A tyrosine on a surface loop of the target, the molybdopterin synthase sulfur carrier subunit from an FCB group bacterium, sat at the center of this site, ringed by both chains of an antibody Fv. Nothing here was made or assayed; structures and binding outcomes alike were computed.

Target sequence: MEKTITVTVRCFSLVSDALGKSAFELDLPHGATAKLVLEKVRERMPAELNALPIRIAVNQEYILGDAELQHQDEVALIPPVSGG

Starting Fv: VH: QVQLVQSGAEVKKPGASVKVSCKASGYTFTNYLMHWVRQAPGQRLEWMGWIDLEIGFTRYSQKFQDRVTITRDTSTTTAYMELSSLRSEDTAVYYCALKDLLTGTGAFPIWGQGTMVTVSS VL: DIVMTQSPDSLAVSLGERATINCKSSQSIYRRAFKRNSLAWYQQKPGQPPNLLIYWVSTRASGVPDRFSGSGSGTDFTLTISSLQAEDVAVYYCHQSHKNIHTFGGGTKVEIK

Folding the sequences together gives this model.
């Protein structure tokens, strides 16, 4: 039997607009990574946004590679900043 | 190979601003954070903030957040650090340093040569 | 901010002898997302930028001689130079990057005795 984890996904700007949500919970298999969260979110986004570079922060920590998630982690999806 | 070349030394008066540039060569902007770190004479290294060169997202040290602005120009592969309301204690060498997003290490393998900023009345 | 405390402030070591530099963090620097402590060591010679020696506590950066080693756990970390060479005279800094906030130790000046 596979354990699951639940994470909170926080969405901003273009991602939030595309999903119609600023936050939601996502159930994932144990051992799931930050990249899997992004894959799941991209499945729900318009195809026109597939090339959008989106960064991931886990518990307010900017993730610099693929990282394993834990139950109740907060995952932020950060799209490009216009106007800099 | 990646190289970081910074703008030349600056002399400023208290209350002025300084903008230091850091030009990157030998790579695209993807997958890097550009950090700014300073070192006053005889003192420890002090982190000021970083910018994600591709998406423009920034994070600042709490100490500097009210006075520092970090920007980039993707067309010239150049990052900038502007420090306002200068004081004599801001006299330091200012470094840019790269962090590779793909490795996740948090360490800085590549540094610019440093820019001396002197603040004197 | 996480305070990084190095000891000693300065250290004189005979050529070929071991140099040991300690670094203590004021709180955990364990990055749960990577299952590792986010600690690096740098060497800095006069008039030069810092040069990365060690990251993830104990991993040597490319081109760093194997006489440099790092160790530690919890909040206590160590840089060891197993056989000091003349070119190792420098100031050494530890560095943490927990939650993408960066702080450095006060430095340890290593000299030849």
């Amino acid at each position: 039997m596979e354990k699951t984890i639940t994470v909170t996904v926080r969405c901003f700007s273009l991602v939030s607009d595309a999903l119609g949500k600023s936050a939601f919970e996502l159930d994932l298999p144990h051992g799931a990574t930050a990249k899997l969260v992004l894959e799941k979110v991209r499945e729900r986004m318009p195809a026109e946004l597939n090339a959008l570079p989106i960064r991931i922060a886990v518990n307010q920590e900017y993730i610099l590679g693929d990282a394993e998630l834990q139950h109740q982690d907060e995952v932020a999806l950060i799209p490009p900043v216009s106007g800099g | 190979q990646v190289q970081l070349v910074q703008s030349g030394a600056e002399v400023k008066k208290p209350g002025a601003s300084v903008k230091v540039s850091c030009k990157a060569s030998g790579y695209t902007f993807t997958n890097y954070l550009m950090h700014w770190v300073r070192q006053a004479p005889g003192q420890r290294l002090e982190w000021m903030g970083w910018i994600d060169l591709e998406i423009g997202f920034t994070r600042y040290s709490q100490k500097f957040q009210d006075r520092v602005t970090i920007t980039r120009d993707t067309s010239t592969t150049t990052a900038y650090m502007e420090l306002s309301s200068l004081r004599s204690e801001d006299t330091a060498v200012y470094y840019c340093a790269l962090k590779d997003l793909l490795t996740g290490t948090g360490a800085f393998p590549i540094w610019g040569q440093g820019t001396m900023v002197t603040v004197s009345s | 901010d996480i305070v990084m405390t190095q000891s000693p402030d300065s250290l004189a070591v005979s050529l070929g002898e071991r140099a040991t530099i300690n670094c203590k963090s004021s709180q955990s620097i364990y990055r749960r997302a990577f299952k590792r402590n986010s600690l690096a060591w740098y060497q800095q010679k006069p008039g030069q930028p810092p040069n990365l020696l060690i990251y993830w506590v104990s991993t040597r950066a490319s081109g760093v001689p194997d006489r440099f080693s790092g160790s530690g756990s919890g909040t206590d970390f160590t840089l060891t130079i197993s056989s000091l060479q003349a070119e190792d005279v420098a100031v050494y800094y530890c560095h943490q990057s927990h939650k993408n906030i960066h702080t450095f130790g006060g430095g340890t000046k290593v000299e030849i005795k």

Antibody residues carry H: or L: for the heavy or light chain, numbered sequentially along each, and target residues have no prefix. That tyrosine, Tyr62, lay against H:Leu33, H:Trp50, H:Phe57, H:Leu101 and L:Asn100 and hydrogen-bonded to H:Asp52. On one side, CDR-H2 met Arg55 and the nonpolar Pro53, Ile78 and Pro80. On the other, basic residues of CDR-L1 paired with Glu61, Glu68 and Asp73.

The first trial was L:R32Y, and in a word, the prediction was worse. L:Arg32 had rested against Gln70 and formed a salt bridge with Asp73. The tyrosine stayed against Gln70 and hydrogen-bonded to Asn59 and Asp73, but these neutral bonds apparently could not replace the charge pair.

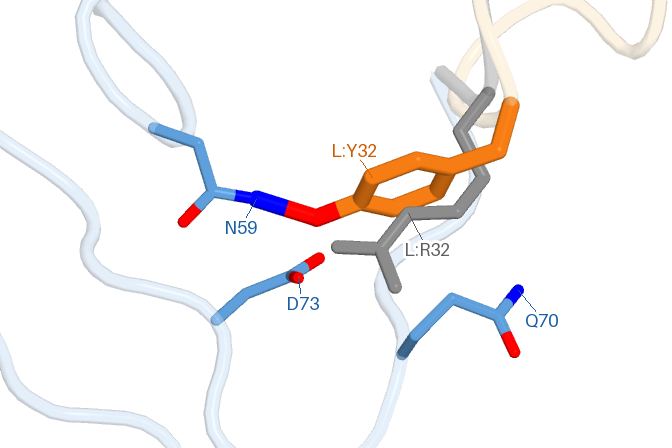
L:R32Y beside Asn59, Gln70 and Asp73, with the old side chain gray, the new one orange and target residues blue. The close-ups each come from a single predicted structure, whose polar contacts are dashed; a bond that most other predictions lack is treated as absent in the text.

Per the model, H:L102V with L:A33N probably raised affinity, and the pair was carried forward. In CDR-H3, the leucine had only grazed Leu64 and Gly65, whereas valine settled against Leu64. In CDR-L1, the alanine's backbone bond to Glu68 gave way to an asparagine that hydrogen-bonded to Glu61 and lay against Ile63 and Ala67. Either improvement in fit could have contributed.

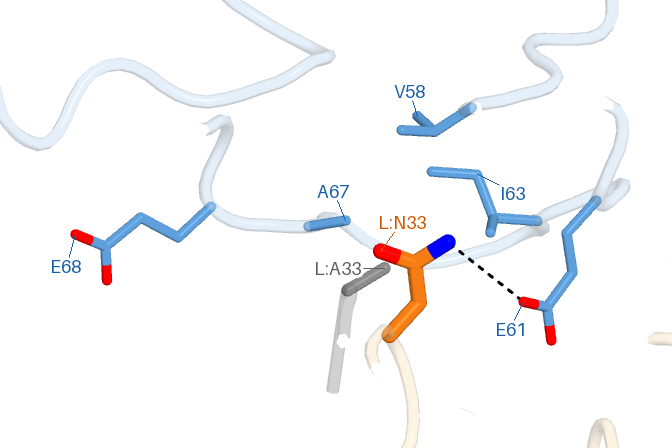
L:A33N with Val58, Glu61, Ile63, Ala67 and Glu68.

When H:E54Y, H:G56T and L:N33T were introduced into the running best, predicted binding was greatly weakened. H:Tyr54 lay against Pro53 and Arg55 but lacked the glutamate's salt bridge to Arg55. L:Thr33 lost the bond to Glu61 and merely brushed its neighbors, while position H:56 remained at the fringe of Val81. H:Phe57 also came away from Tyr62 and Ile78, so the damage was spread over both chains despite some new light-chain contacts.

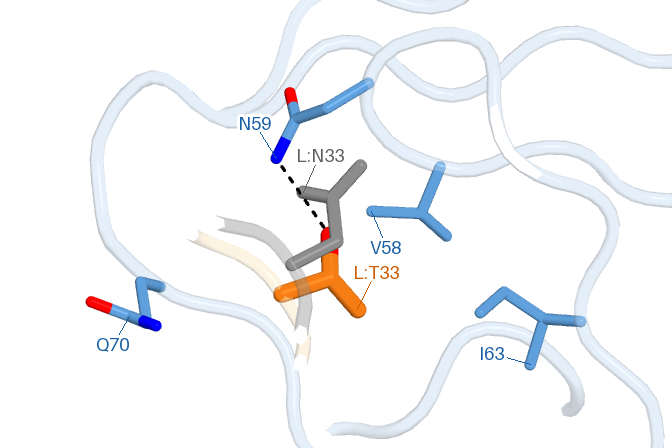
L:N33T near Val58, Asn59, Ile63 and Gln70, with the old binder laid onto the new pose.

The form carrying H:I55E, L:R31F and L:F34V performed far worse than the running best in the prediction, and could not be placed reliably on the target. H:Ile55 had nestled among Pro53, Arg55, Ile78 and Pro80, its backbone bonded to that of Val81, and such a largely nonpolar patch would be expected to resist a carboxylate. But L:Arg31 also gave up the charge that paired with Glu61, and L:Phe34 the ring that touched it, so the cause remained open.

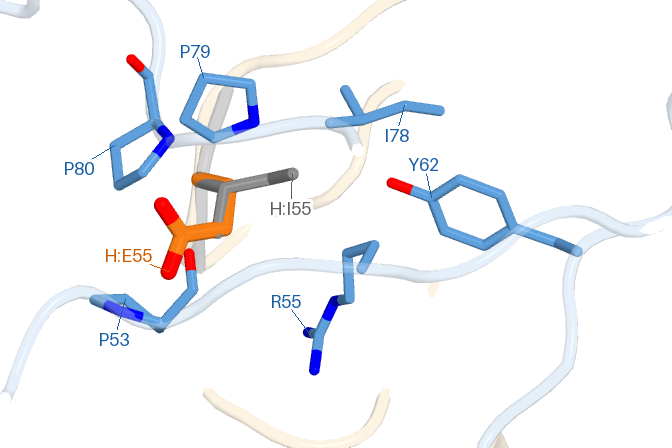
H:I55E among Pro53, Arg55, Ile78 and Pro80, with the variant laid onto the earlier design's pose.

Honestly, the H:G56D mutant looked like a step backward in the model. Glycine and aspartate both only skimmed Val81, and CDR-L1 even gained contacts, so the interface did not explain the loss. The loop may need a backbone conformation that glycine adopts most easily.

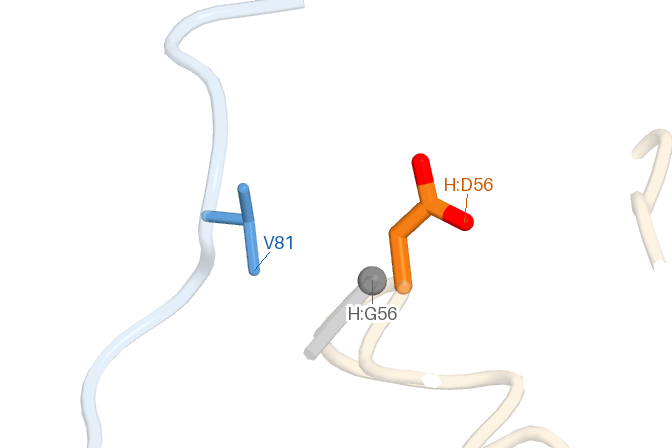
H:G56D near Val81.

The L:R31S variant was predicted to bind about as tightly as the running best, and was not kept. Serine replaced the salt bridge to Glu61 with a hydrogen bond, while L:Asn33 picked up contacts with Val58. A small polar partner for Glu61 seemed to be enough here.

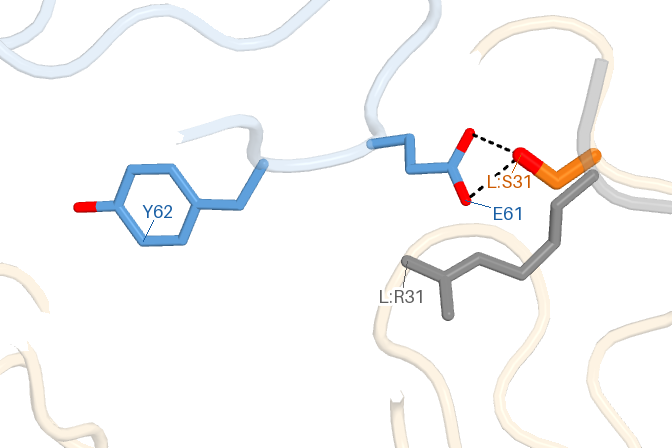
L:R31S beside Glu61 and Tyr62.

If I had to sum up the prediction for H:R59Q, it would be neutral, and the arginine stayed. It had hydrogen-bonded to the backbone of Gln60, whereas glutamine made no lasting contact, which suggested that this bond was worth little.

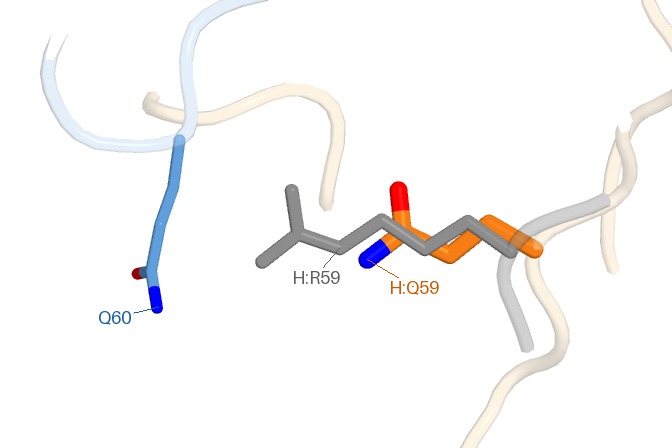
H:R59Q near Gln60.

According to the model, H:G56F, L:R31K and L:N33R together probably lowered affinity sharply, and no dependable complex emerged. Lysine conserved the charge facing Glu61, but a bulky ring replaced the CDR-H2 glycine, and a long arginine replaced the asparagine that had fitted against Glu61, Ile63 and Ala67. Crowding at either place was plausible, though unproven.

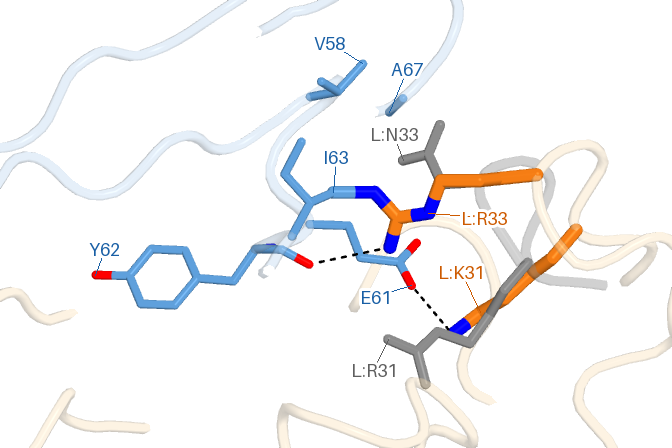
L:N33R and L:R31K with Val58, Glu61, Tyr62, Ile63 and Ala67.

With H:I55L and H:F57L put into the running best, computed binding fell steeply. H:Leu55 kept most of the isoleucine's contacts, including the backbone bond to Val81, but missed Ile78. H:Leu57 touched Val81 instead of bridging Tyr62 and Ile78 as the ring had. Both residues were still hydrophobic, yet neither reached Ile78, which pointed to shape as the problem.

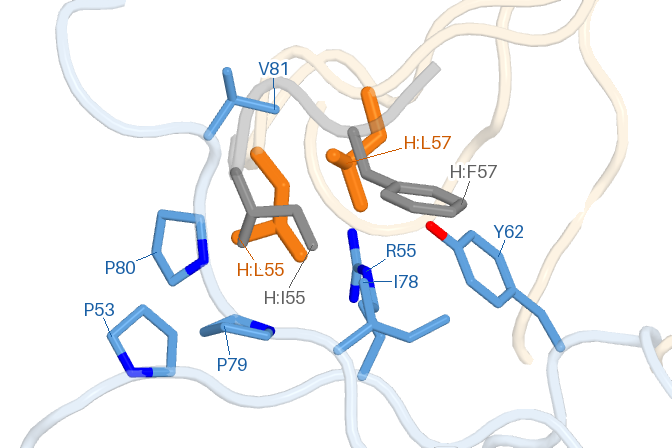
H:I55L and H:F57L with Pro53, Arg55, Tyr62, Ile78, Pro80 and Val81.

Against the target, the H:R59W, L:K99W and L:N100D form was predicted to perform worse than the running best. H:Trp59 lost the bond to Gln60. In CDR-L3, L:Trp99 leaned on Asn59 and Gln60, which the lysine had scarcely reached, and L:Asp100 traded packing against Tyr62 for a bond to its backbone. Removing positive charges and adding a negative one near Glu61 may have outweighed the new contacts.

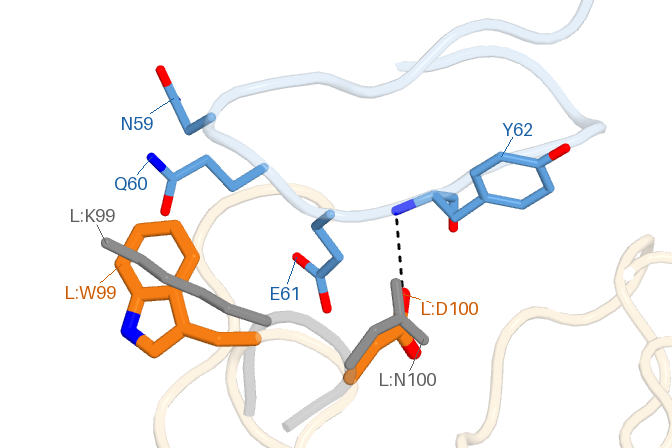
L:K99W and L:N100D beside Asn59, Gln60, Glu61 and Tyr62.

The H:V102W mutant looked, in the model, like a step backward. Tryptophan lay against Leu64 just as valine had, so the extra bulk found no new partner. CDR-L1 gained contacts, and the reason for the loss was not evident, though a large ring may sit awkwardly here.

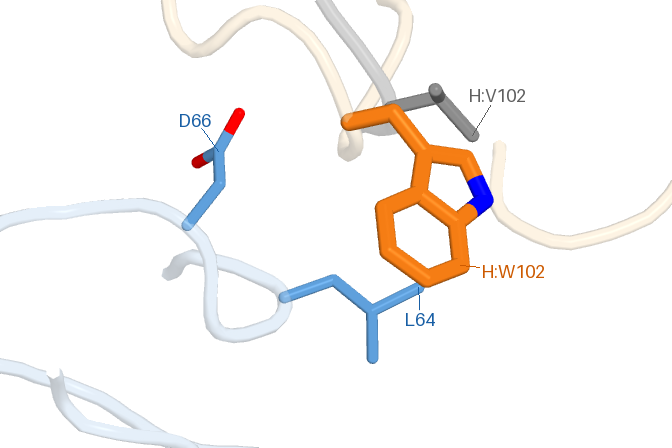
H:V102W near Leu64 and Asp66, with the old binder laid onto the new pose.

The variant with H:L33S, H:R59W and L:F34E had roughly the same predicted affinity as the running best, and was set aside. H:Ser33 left Tyr62, H:Asp52 stopped packing against that ring, and H:Trp59 again made no stable contact. Meanwhile L:Glu34 touched Leu64, where the phenylalanine had touched Glu61, and L:Arg31 and L:Lys99 gained hydrogen bonds to Tyr62 and Glu61, respectively. Light-chain gains may have offset heavy-chain losses.

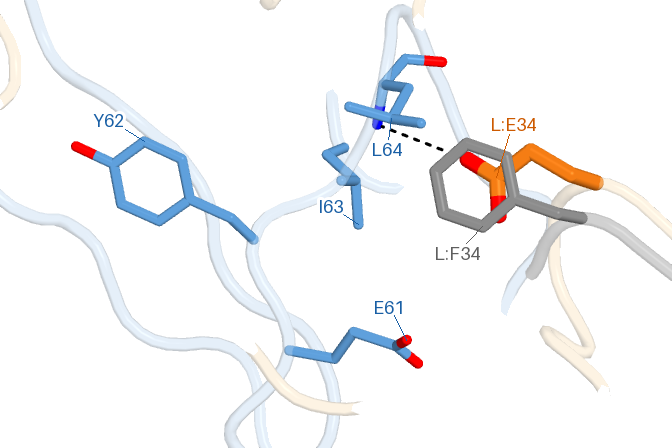
L:F34E with Glu61, Tyr62, Ile63 and Leu64.

For H:F57Y, the one-word prediction was better, and it became the running best. Tyrosine preserved the aromatic bridge between Tyr62 and Ile78. No new hydrogen bond appeared, so the contacts left the gain unexplained; perhaps the hydroxyl suited a ring edge exposed to solvent.

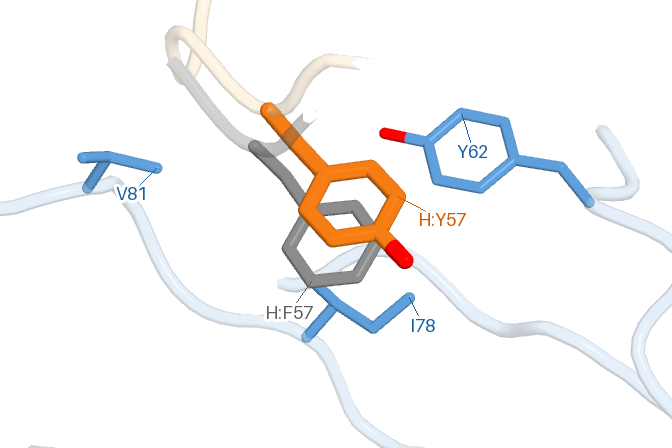
H:F57Y with Tyr62, Ile78 and Val81.

Per the model, H:A107S probably did not alter affinity, and it was not retained. Neither side chain engaged the target from this part of CDR-H3.

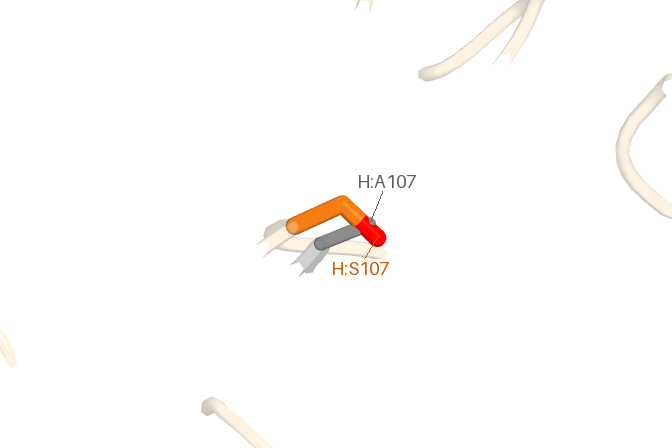
H:A107S, with no target residue close enough to be drawn.

When H:T103E, H:G104E and L:N100S were introduced, predicted binding improved, and all three were kept. The glutamates, like the residues they replaced, made no persistent target contact. L:Ser100 retained the asparagine's bond to the Tyr62 backbone but no longer pressed against that residue. Nearby, L:Arg31 came up against Glu61 and L:Arg32 bonded to the Glu68 backbone. The benefit may have been indirect, and could not be assigned to one mutation.

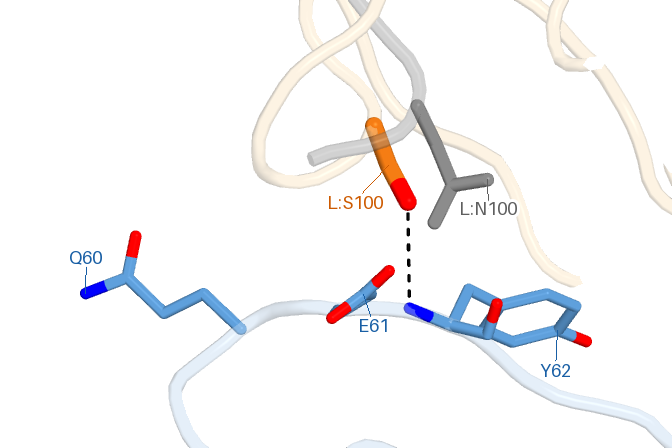
L:N100S beside Gln60, Glu61 and Tyr62.

The H:I55L form, now on its own, performed far worse than the running best in the model. Leucine kept Arg55 and Pro80 but lost Pro53, Ile78 and the backbone bond to Val81, and H:Tyr57 slipped off Tyr62. Moving one methyl branch was enough to do this. Since leucine missed Ile78 both times it was tried, the β-branched shape of isoleucine was probably what this patch required.

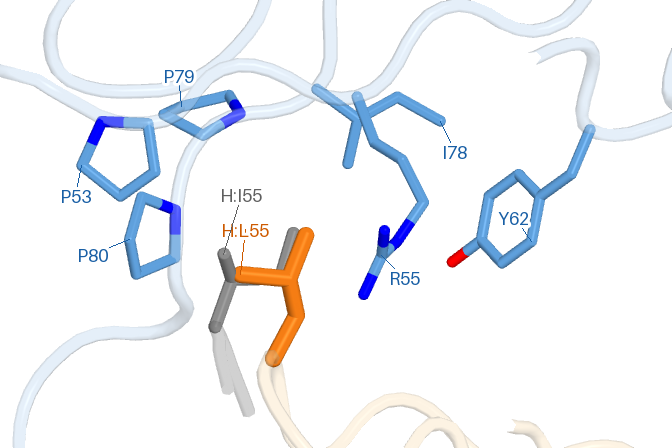
H:I55L among Pro53, Arg55, Tyr62, Ile78, Pro79 and Pro80.

Honestly, the mutant combining H:K99E, L:F34W and L:L39G looked like an improvement in the prediction, and it was kept. Positions H:99 and L:39 stayed out of contact, and L:Trp34 only brushed Tyr62 and Ile63, much as the phenylalanine had brushed Glu61. The changes showed in their neighbors: L:Arg31 bonded to the Tyr62 backbone, and L:Asn33 added contact with Val58 and a backbone bond to Glu61, although L:Arg32 let go of Glu68. I suspect that CDR-L1 had reseated slightly.

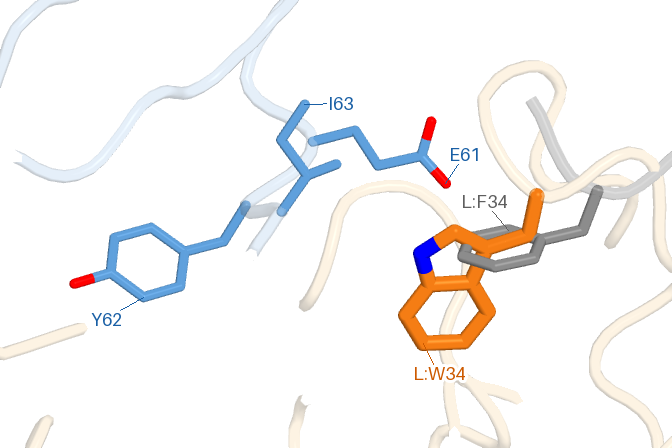
L:F34W near Glu61, Tyr62 and Ile63.

That design was the best overall, with a confidently modelled interface and far better predicted binding than the start. It carried H:F57Y, H:K99E, H:L102V, H:T103E, H:G104E, L:A33N, L:F34W, L:L39G and L:N100S.

Final Fv: VH: QVQLVQSGAEVKKPGASVKVSCKASGYTFTNYLMHWVRQAPGQRLEWMGWIDLEIGYTRYSQKFQDRVTITRDTSTTTAYMELSSLRSEDTAVYYCALEDLVEETGAFPIWGQGTMVTVSS VL: DIVMTQSPDSLAVSLGERATINCKSSQSIYRRNWKRNSGAWYQQKPGQPPNLLIYWVSTRASGVPDRFSGSGSGTDFTLTISSLQAEDVAVYYCHQSHKSIHTFGGGTKVEIK

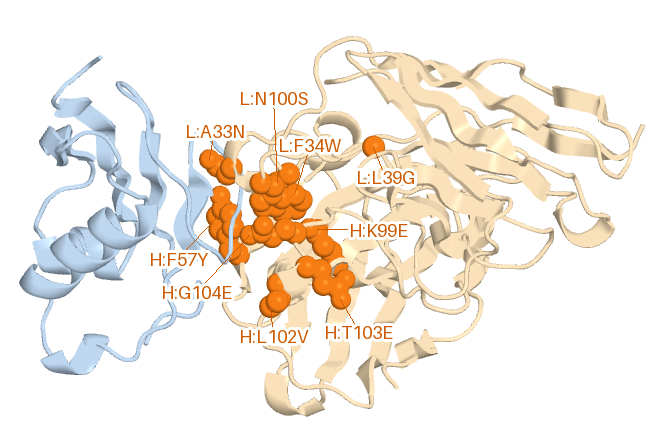
The whole final complex, with the target pale blue, the binder pale orange and side chains that differ from the start as orange spheres.

For this target, the predictions favor a close fit from CDR-H2: isoleucine at H:55 against Pro53, Arg55, Ile78 and Pro80, glycine at H:56, and an aromatic ring, preferably tyrosine, at H:57 spanning Tyr62 and Ile78. The best model also kept H:Trp50 and H:Leu101 around Tyr62 and the acidic H:Asp52 and H:Glu54 on Arg55, though none was varied alone. Leu64 appeared to suit a compact hydrophobe at H:102.

On the light chain, the predictions favor arginine at L:32 for Asp73, asparagine at L:33 against Glu61 and Ile63, and a hydrogen-bond donor at L:31, with L:Ser100 meeting the Tyr62 backbone. Positions H:59 and H:107 looked forgiving. They argue against leucine at H:55, aspartate at H:56, tryptophan at H:102 and trading the Asp73 salt bridge for neutral bonds. More tentatively, they also discourage bulk at H:56 or L:33 and added negative charge beside Glu61.